The surface this antibody covers is a patch of strands and loops with a little helix, where hydrophobic side chains lie among polar and charged ones. It belongs to an ABC transporter ATP-binding protein from Lachnospiraceae, and the sequence may be just one domain of it. All structures and binding outcomes here are computed, not measured.

The target: MVEDLAATCNQLAIMHKGSFLYAGSMKNLAEEAQGKIWVCKVPDEEKAREVERKYRITSKQYVAGGLQLRVISEIQPELECMSVSATLEDAYIYFTNRYNK

The starting antibody Fv: VH: EVQLQESGPSLVKPSQTLSLTCSVTGDSITTYYRSWIRKFPGNKLEYMGYIFVNGSTDYHPSLKSRISITRDTSKNQYYLQLNSVTTEDTATYYCARNTIDYWGQGTSVTVSS VL: DIVLTQSPATLSVTPGDSVSLSCRASQSEDSPFHWYQQKSHESPRLLIKYASQLASGIPSRFSGSGSGTDFTLSINSVETEDFGMYFCQQQDGFTPTFGGGTKLEIK

Computed backbone of the complex, before any changes:
């Protein structure tokens, strides 16, 4: 239910229910999510659904040998995962999840 | 504070198995993936492999046939085994967490007759 | 399949100089990119994480920049304690790749 974005050259504001959740540079938003984004390998859709029940995922991609899930987590999931760089989209989702709860 | 420390022999003969231990204090080895990395003479760094939080492993393709990384969570230790060593395996061996934040002090291993 | 090429291989400077070290990736990745310092007889120390974030405890004279294939480590006013090896590192999927290093030495 966050709608909200005003963006200028390098600045971003995120609003929810009339309050700013974030106002600042796009670079700083991405920095808050660094270390929180994971790419995880799972063998099939059944395992992927188990992961989706435990974690917020931002994408799912079919690959040779199974699926790759892009997972938001404060700590490493109990999966075969590697930390990846946060995109601005990742950071937006991470930030809104953190504050919507 | 998180600390990692390597231990094992400093001299190994060719064709033998190199066995190293990483002892961890300050956190649990099940909270982040753990790695072994080595530095050759001439300052070339090479990752060797990982052990992930779920216990699965991933190894450098050139080492896959002769490497094993294992752990003992009750001792908070993880291990490197490298079979069939040659003089080209002479290096300083490091254990590390996430390869981003904490490295052990390193242990120098010479492979020589 | 990423190859990281660091240049120059050796950089000789006088304390007080400002310098830049280059790392070029053979292809662009969205994977984490880091800089490490390694002094003689020490383990590597993380300097810059995620291309531009200063690691904990690292002096502000260090900074990182770049994206895509071109990354730069800058040291503003080199101090005598800064001499040593500098390595870049980037993940290629699950495989970390290291650059060959730049040696920063006293002129």
């Amino acid at each position: 239910m966050v709608e909200d974005l005003a963006a200028t050259c390098n600045q971003l504001a995120i609003m929810h229910k009339g309050s700013f959740l974030y106002a600042g540079s796009m670079k700083n938003l991405a920095e808050e999510a660094q270390g929180k984004i994971w790419v995880c390998k799972v063998p099939d859709e059944e395992k992927a659904r188990e992961v989706e029940r435990k974690y917020r995922i931002t994408s799912k991609q079919y690959v040779a040998g199974g699926l790759q899930l892009r997972v938001i987590s404060e700590i490493q999931p109990e999966l075969e995962c590697m930390s990846v760089s946060a995109t601005l989209e990742d950071a937006y989702i991470y930030f809104t999840n953190r504050y919507n709860k | 504070e998180v600390q990692l420390q390597e231990s094992g022999p400093s001299l190994v003969k060719p064709s033998q198995t190199l066995s190293l231990t990483c002892s961890v204090t300050g956190d649990s080895i099940t909270t982040y993936y753990r790695s072994w990395i080595r530095k050759f003479p001439g300052n070339k760094l090479e990752y060797m492999g990982y052990i992930f939080v779920n216990g699965s492993t991933d190894y450098h393709p050139s080492l896959k046939s002769r490497i094993s990384i294992t752990r003992d969570t009750s001792k908070n230790q993880y291990y490197l085994q490298l079979n069939s060593v040659t003089t080209e395996d002479t290096a300083t061996y490091y254990c590390a967490r996430n390869t981003i934040d904490y490295w052990g002090q390193g242990t120098s291993v010479t492979v020589s007759s | 399949d990423i190859v990281l090429t660091q240049s120059p291989a050796t950089l000789s400077v006088t304390p007080g100089d400002s310098v830049s070290l280059s790392c070029r990736a053979s292809q662009s990745e969205d994977s984490p990119f880091h800089w490490y310092q390694q002094k003689s007889h020490e383990s590597p120390r993380l300097l810059i994480k995620y291309a531009s974030q200063l690691a904990s405890g690292i002096p502000s004279r260090f900074s990182g920049s770049g994206s895509g294939t071109d990354f730069t480590l800058s040291i503003n006013s080199v101090e005598t304690e800064d001499f040593g090896m500098y390595f870049c590192q980037q993940q290629d999927g699950f495989t970390p790749t290291f650059g060959g290093g730049t040696k920063l030495e006293i002129k």

Binder residues carry H: for the heavy chain or L: for the light chain, and target residues have no prefix. Numbering runs sequentially along each chain.

At the start, H:Tyr33, H:Tyr50, H:Phe52 and L:Phe94 gather around the target's Met82. The heavy chain also covers the loop from Gln76 to Glu80, while the light chain reaches Gln34, Ser83 and Val84. Each step modifies the best design so far, called the parent, and its changes carry forward only if the variant is predicted to bind better.

Step 1 changes H:Thr31 to Ser, H:Asp58 to Lys, L:Ser31 to Ala and L:Asp92 to His. The variant's predicted binding falls short of the parent's. H:Asp58, in CDR-H2, sits near the equally negative Glu80, so lysine looks attractive on paper. The residues at H:31 and L:31 only graze Gln76 and Ser85, respectively, and L:Asp92 has no steady partner. The variant cannot be placed confidently on the target, and the old contacts don't explain why.

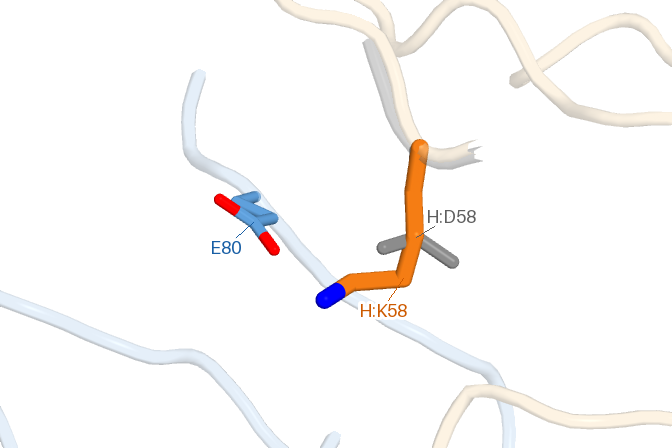
H:Asp58 to Lys beside Glu80, with the old side chain in gray, the new one in orange and the target in blue. Each close-up shows one of several predicted models, with close polar atoms joined by dashes; the text counts only contacts that most of the models share.

Step 2 changes H:Thr31 to Gly, H:Val53 to Pro, L:Gly93 to Asn and L:Pro96 to Trp. With these, the binder is expected to bind more tightly. The heavy-chain positions keep their contacts around Gln76 and Glu78. In CDR-L3, two idle positions find partners: L:Asn93 hydrogen-bonds to Gln68, and L:Trp96 rests against Met82. Nearby, L:Gln91 now meets Met82 and bonds to the Ser83 backbone, while H:Tyr32 settles against Gln76. Fuller burial of the methionine plausibly helps, though no change is tested alone. All four carry forward.

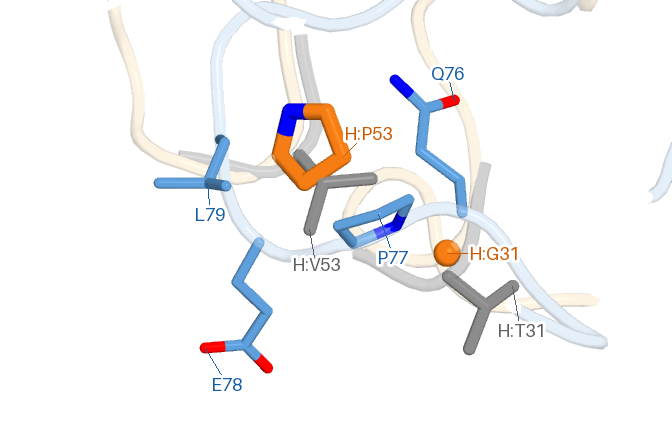
H:Val53 to Pro and H:Thr31 to Gly, with Gln76, Pro77, Glu78 and Leu79.

Step 3 changes H:Gly31 to Pro, L:Tyr50 to Ile, L:Ser52 to Asn and L:Phe94 to Leu. Predicted binding deteriorates sharply. In the parent, L:Phe94 lies against Val39, Lys41, Glu80, Cys81 and Met82, and L:Tyr50 leans on Gln34, while the other two only brush the target. No reliable pose emerges, perhaps because branched side chains cannot replace the broad faces of those rings.

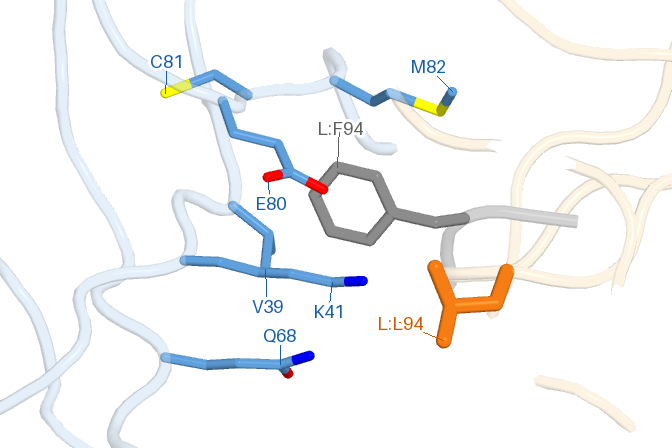
L:Phe94 to Leu, overlaid on the parent's pose, with Val39, Lys41 and Met82.

Step 4 makes a single change, L:Tyr50 to Arg. Against the parent, its predicted standing is far lower. This CDR-L2 tyrosine offers Gln34 a flat, neutral surface, whereas arginine is flexible and charged, and the variant finds no convincing position. The site appears to need more than a long side chain that can hydrogen-bond.

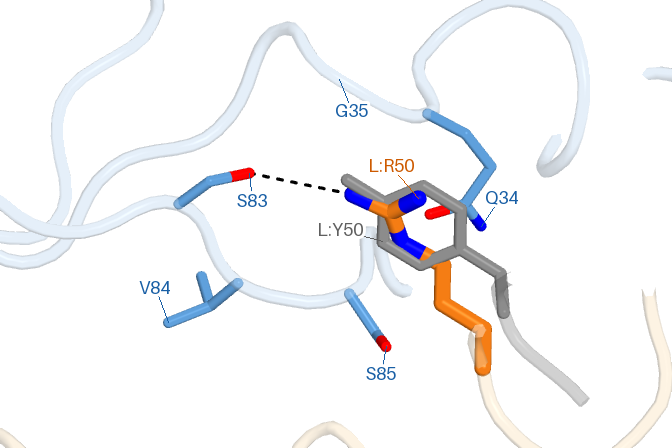
L:Tyr50 to Arg, with Gln34, Gly35 and Ser83 through Ser85.

Step 5 changes H:Tyr33 to Lys, which is predicted to lower affinity greatly. This CDR-H1 tyrosine touches Met82 and has a backbone hydrogen bond with Gln76. The variant's placement is uncertain, but lysine could in principle keep a backbone bond. The likelier cost is trading an aromatic ring for a charge beside the hydrophobic methionine.

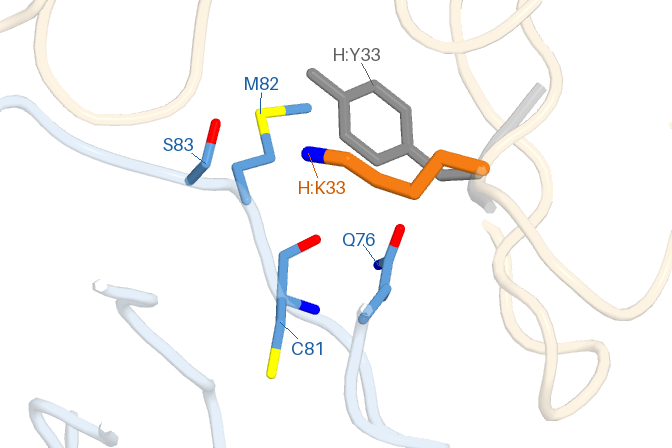
H:Tyr33 to Lys, overlaid on the parent's pose, with Gln76, Cys81, Met82 and Ser83.

Step 6 changes H:Tyr32 to Gln, H:Tyr50 to His, H:Ser56 to Asn and L:Tyr50 to Arg. The variant's modelled binding trails the parent's by a wide margin. The parent uses H:Tyr32 against Trp38 and Gln76, H:Tyr50 against Met82, and H:Ser56 for a hydrogen bond to Glu80. The variant has no dependable pose. Since the arginine facing Gln34 is already costly alone, we learn little about the other three.

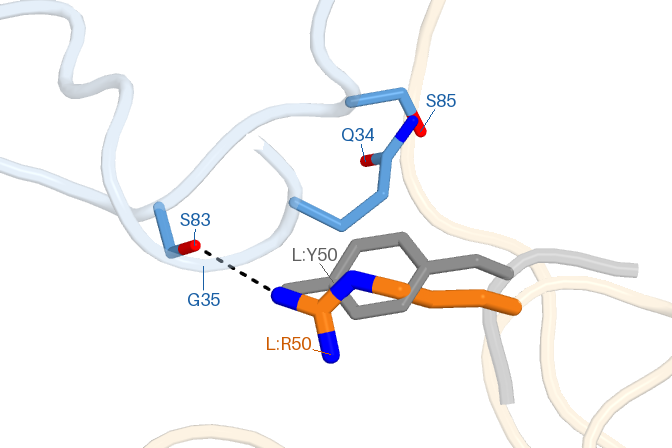
L:Tyr50 to Arg, with Gln34, Gly35, Ser83 and Ser85.

Step 7 changes H:Gly31 to Ser, H:Tyr32 to His, H:Tyr33 to Gln and L:Gln91 to Ser. The binder is expected to hold less tightly. H:Gln33 keeps the backbone bond with Gln76 but loses Met82, and H:His32 gives up Trp38 and, like H:Ser31, only skims Gln76. The short L:Ser91 hardly reaches Met82 and drops the bond to Ser83. Elsewhere, L:Pro32 gains contact with Ser83 and L:Gln53 loses Glu31. Thinner packing around Met82 is a reasonable explanation.

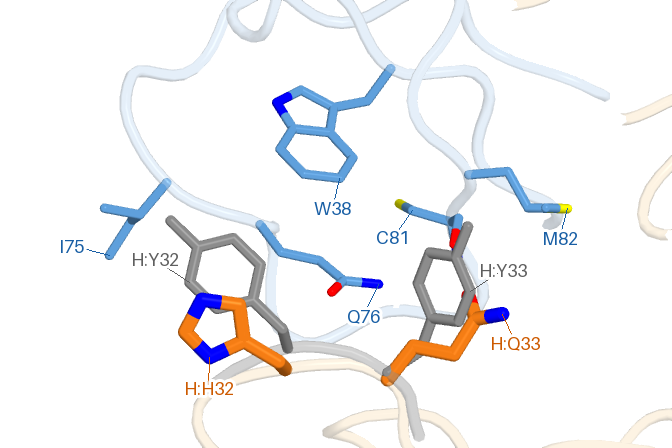
H:Tyr33 to Gln and H:Tyr32 to His, with Trp38, Gln76 and Met82.

Step 8 changes H:Gly31 to Pro, H:Ser56 to Asp, L:Ser31 to Pro and L:Gln91 to Lys. Computed binding worsens steeply. Without a trustworthy pose, we can only name suspects. Aspartate puts a negative charge where serine bonds to Glu80, and lysine puts a positive one where glutamine meets Met82 and Ser83. The prolines restrict their loops, possibly disturbing the backbone hydrogen bond between L:Ser31 and Ser85.

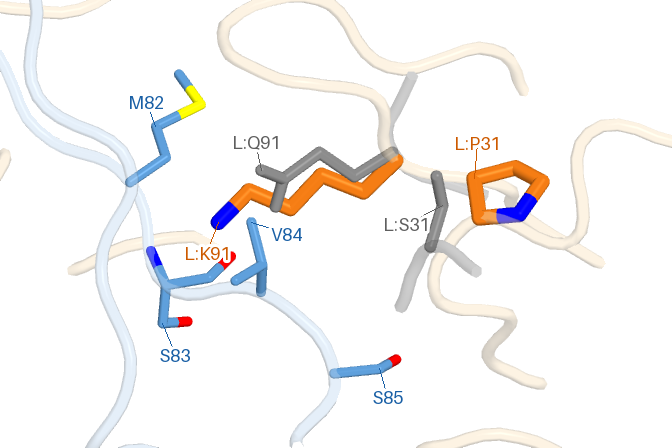
L:Gln91 to Lys and L:Ser31 to Pro, overlaid on the parent's pose, with Met82 through Ser85.

Step 9 changes only H:Ile100 to Thr, in CDR-H3. Set against the parent, it comes out ahead in predicted binding and is kept. Neither the isoleucine nor the smaller, more polar threonine makes lasting contact with the target, so the contacts don't explain the gain.

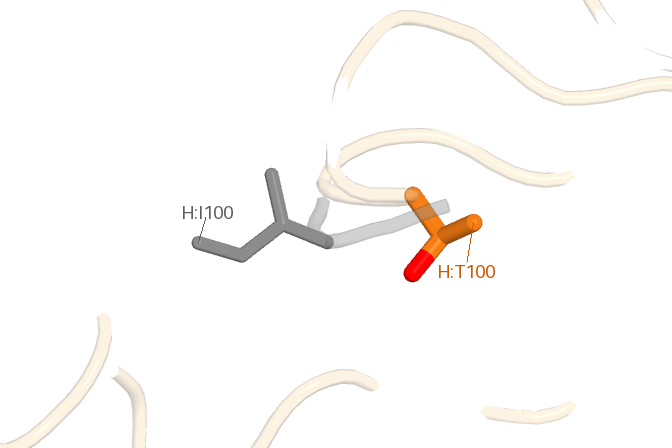
H:Ile100 to Thr, with no target residue close enough to draw.

Step 10 changes H:Gly31 to Ser, H:Tyr32 to His, H:Tyr33 to Gln and L:Gln53 to Leu. The prediction is a large drop in affinity. H:Ser31 still grazes Gln76, and H:His32 again loses the tyrosine's packing against Trp38 and Gln76. This time H:Gln33 keeps both Met82 and the backbone bond, while L:Leu53 holds Gln34 and adds Glu31. The missing CDR-H1 tyrosines may be responsible, since a glutamine can touch methionine without covering it as a ring does.

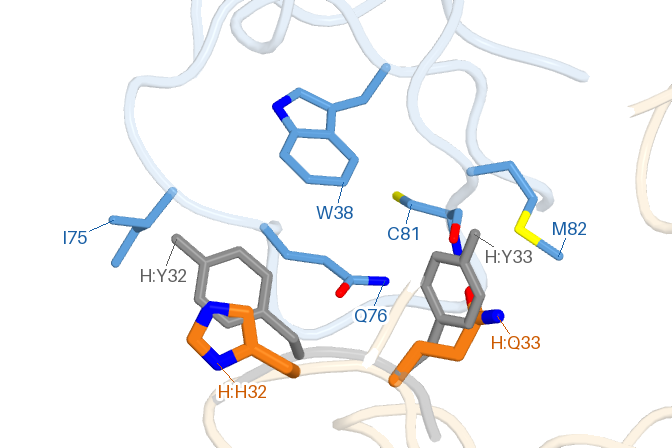
H:Tyr33 to Gln and H:Tyr32 to His, near Trp38, Ile75, Gln76, Cys81 and Met82.

Step 11 changes H:Phe52 to Leu, H:Ser56 to Thr, H:Asp58 to Asn and H:Asn98 to Ile. The variant is predicted to underperform the parent badly. In the parent, H:Phe52 spans Glu80, Cys81 and Met82, H:Ser56 bonds to Glu80, and H:Asn98 lightly touches Trp38 and Ser83. H:Asp58, although close to Glu80, forms a salt bridge with Lys41. Losing the ring and that charge together could explain why no clear pose remains.

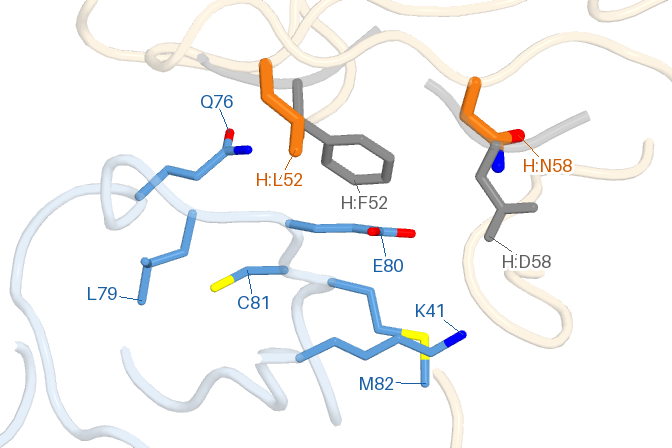
H:Phe52 to Leu and H:Asp58 to Asn, with Lys41, Glu80, Cys81 and Met82.

Step 12 changes H:Arg34 to Trp, H:Asn98 to Asp, L:Phe33 to Leu and L:Gln53 to Leu. With this set, tighter binding is expected, and the variant becomes the parent. Of the new residues, only L:Leu53 steadily touches the target, adding Glu31 to its contact with Gln34. In CDR-L1, L:Glu29 now meets Thr87, and L:Asp30 lies against Arg70 and bonds backbone to backbone with Ser85. Meanwhile, Gln76 loses its packing with H:Tyr32 and its bond with H:Tyr33. The changes may shift the loops toward light-chain contact, but none can be credited individually.

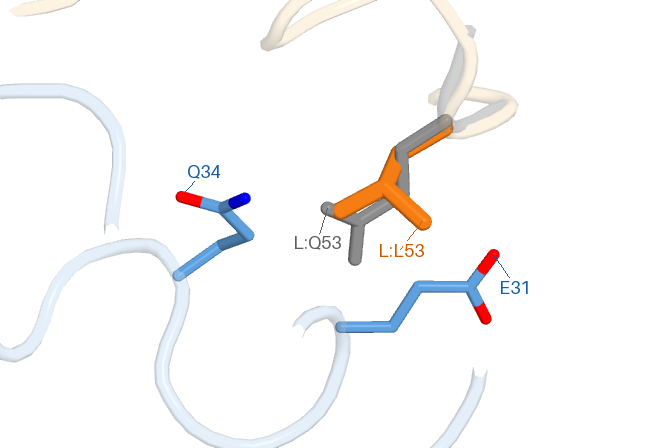
L:Gln53 to Leu, with Glu31 and Gln34.

Step 13 changes H:Tyr32 to His, H:Tyr33 to Ala, H:Trp34 back to Arg and L:Ser31 to Ala. Modelled binding deteriorates severely. Among these positions, only H:Tyr33 has substantial target contact in the parent, and alanine is probably too short to cover Met82 in its place. Reversing the H:34 change may also matter, but the complex is too uncertain to tell.

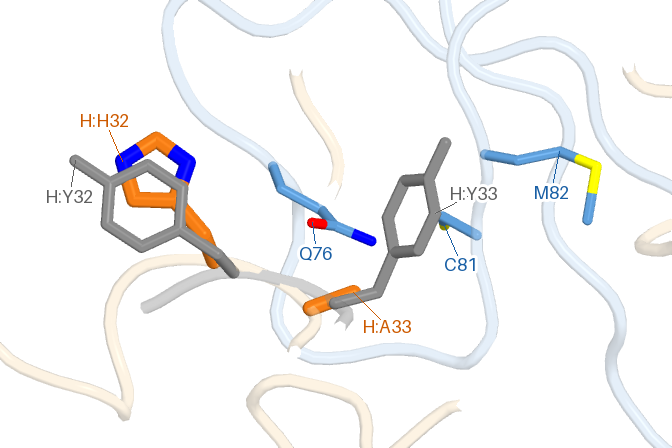
H:Tyr33 to Ala and H:Tyr32 to His, with Gln76, Cys81 and Met82.

Step 14 changes L:Phe94 to Ser alone. Its predicted standing is far below the parent's. The phenylalanine bridges Val39 and Lys41 on one strand and the stretch from Glu80 to Met82. A small, polar serine presumably leaves that space empty, and the binder no longer settles into a credible position.

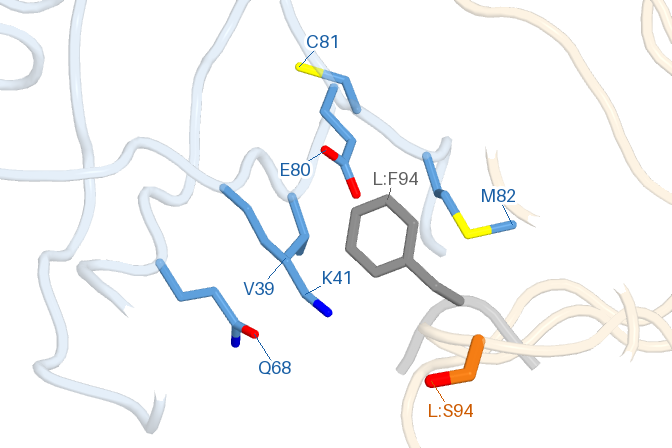
L:Phe94 to Ser, with Val39, Lys41, Gln68 and Glu80 through Met82.

Step 15 changes H:Asp58 to Thr, L:Asp30 to Met, L:Leu53 to Tyr and L:Asn93 to Thr. Together they are predicted to cut affinity heavily. The parent has salt bridges from H:Asp58 to Lys41 and from L:Asp30 to Arg70, which neutral replacements cannot make. L:Thr93 may also fall short of Gln68, and tyrosine adds bulk beside Glu31 and Gln34. The lost charge pairs are a plausible cause, though there is no firm pose to check.

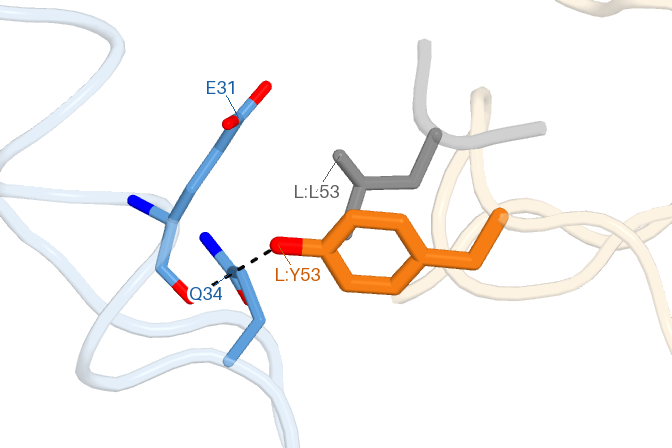
L:Leu53 to Tyr, with Glu31 and Gln34.

Step 16 changes H:Tyr33 to Asn, L:Tyr50 to Asp, L:Leu53 to Trp and L:Phe94 to Lys. The variant's computed binding lags far behind the parent's. H:Tyr33 and L:Phe94 both flank Met82, and L:Tyr50 by now covers Gln34, Gly35 and Ser85 and hydrogen-bonds to Ser83. Each ring has been costly to replace alone, so their joint loss probably explains the unresolved pose and hides any effect of tryptophan near Glu31.

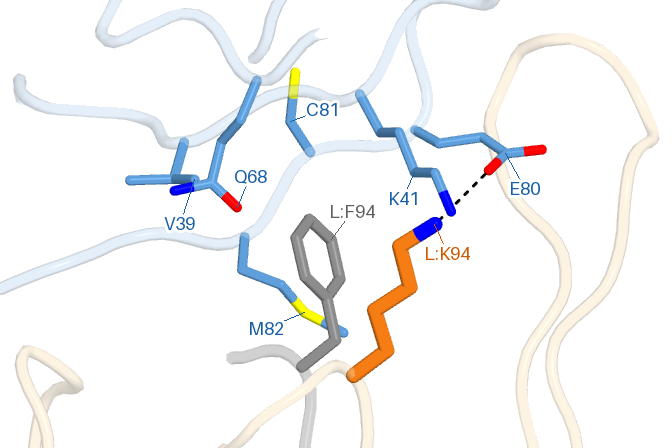
L:Phe94 to Lys, with Val39, Lys41, Glu80 and Met82.

Step 17 changes H:Tyr50 to Phe, H:Asn54 to Met, L:Asp30 to Glu and L:Asn93 to Lys. The binder is expected to bind much less tightly. In the parent, H:Tyr50 touches Met82 and H:Asn54 touches Leu79. Glutamate keeps the charge of L:Asp30, but its extra length may spoil the fit at Arg70, Val84 and Ser85, and lysine may not reproduce the bond to Gln68. With no well-defined complex, the cause stays open.

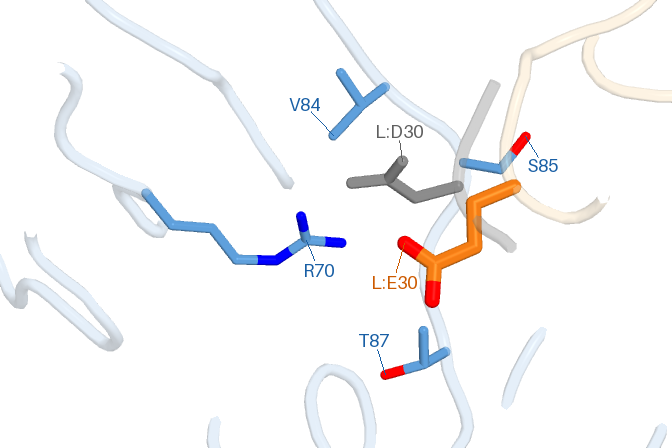
L:Asp30 to Glu, with Arg70, Val84, Ser85 and Thr87.

The best design overall is the one from step 12. It carries H:Thr31 to Gly, H:Arg34 to Trp, H:Val53 to Pro, H:Asn98 to Asp, H:Ile100 to Thr, L:Phe33 to Leu, L:Gln53 to Leu, L:Gly93 to Asn and L:Pro96 to Trp. It is predicted to bind far better than the start, with moderate confidence in the modelled interface.

Its sequence: VH: EVQLQESGPSLVKPSQTLSLTCSVTGDSITGYYWSWIRKFPGNKLEYMGYIFPNGSTDYHPSLKSRISITRDTSKNQYYLQLNSVTTEDTATYYCARDTTDYWGQGTSVTVSS VL: DIVLTQSPATLSVTPGDSVSLSCRASQSEDSPLHWYQQKSHESPRLLIKYASLLASGIPSRFSGSGSGTDFTLSINSVETEDFGMYFCQQQDNFTWTFGGGTKLEIK

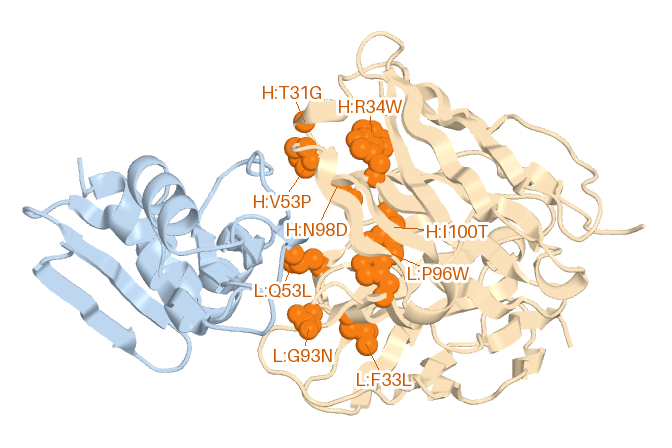
The whole final complex, with the target in pale blue, the binder in pale orange and side chains that differ from the start as orange spheres.

For this target, the predictions favor aromatic rings around Met82, supplied by H:Tyr33, H:Tyr50, H:Phe52 and L:Phe94 with help from L:Gln91, and a tyrosine at L:50 reaching Gln34 and Ser83. The evidence is strongest for H:Tyr33, L:Tyr50 and L:Phe94, where single changes each bring a large predicted loss.

Around that center, they favor aspartates at H:58 and L:30 facing Lys41 and Arg70, small hydrogen-bonding residues at H:56 and L:93 for Glu80 and Gln68, and leucine at L:53 against Glu31 and Gln34. These preferences come from grouped changes and are less certain. Positions that don't touch the target deserve attention too, as threonine at H:100 shows.

The predictions argue against swapping the central rings for small, aliphatic or charged side chains, and against removing an acid just because it sits near another, when it may also be pairing with a lysine.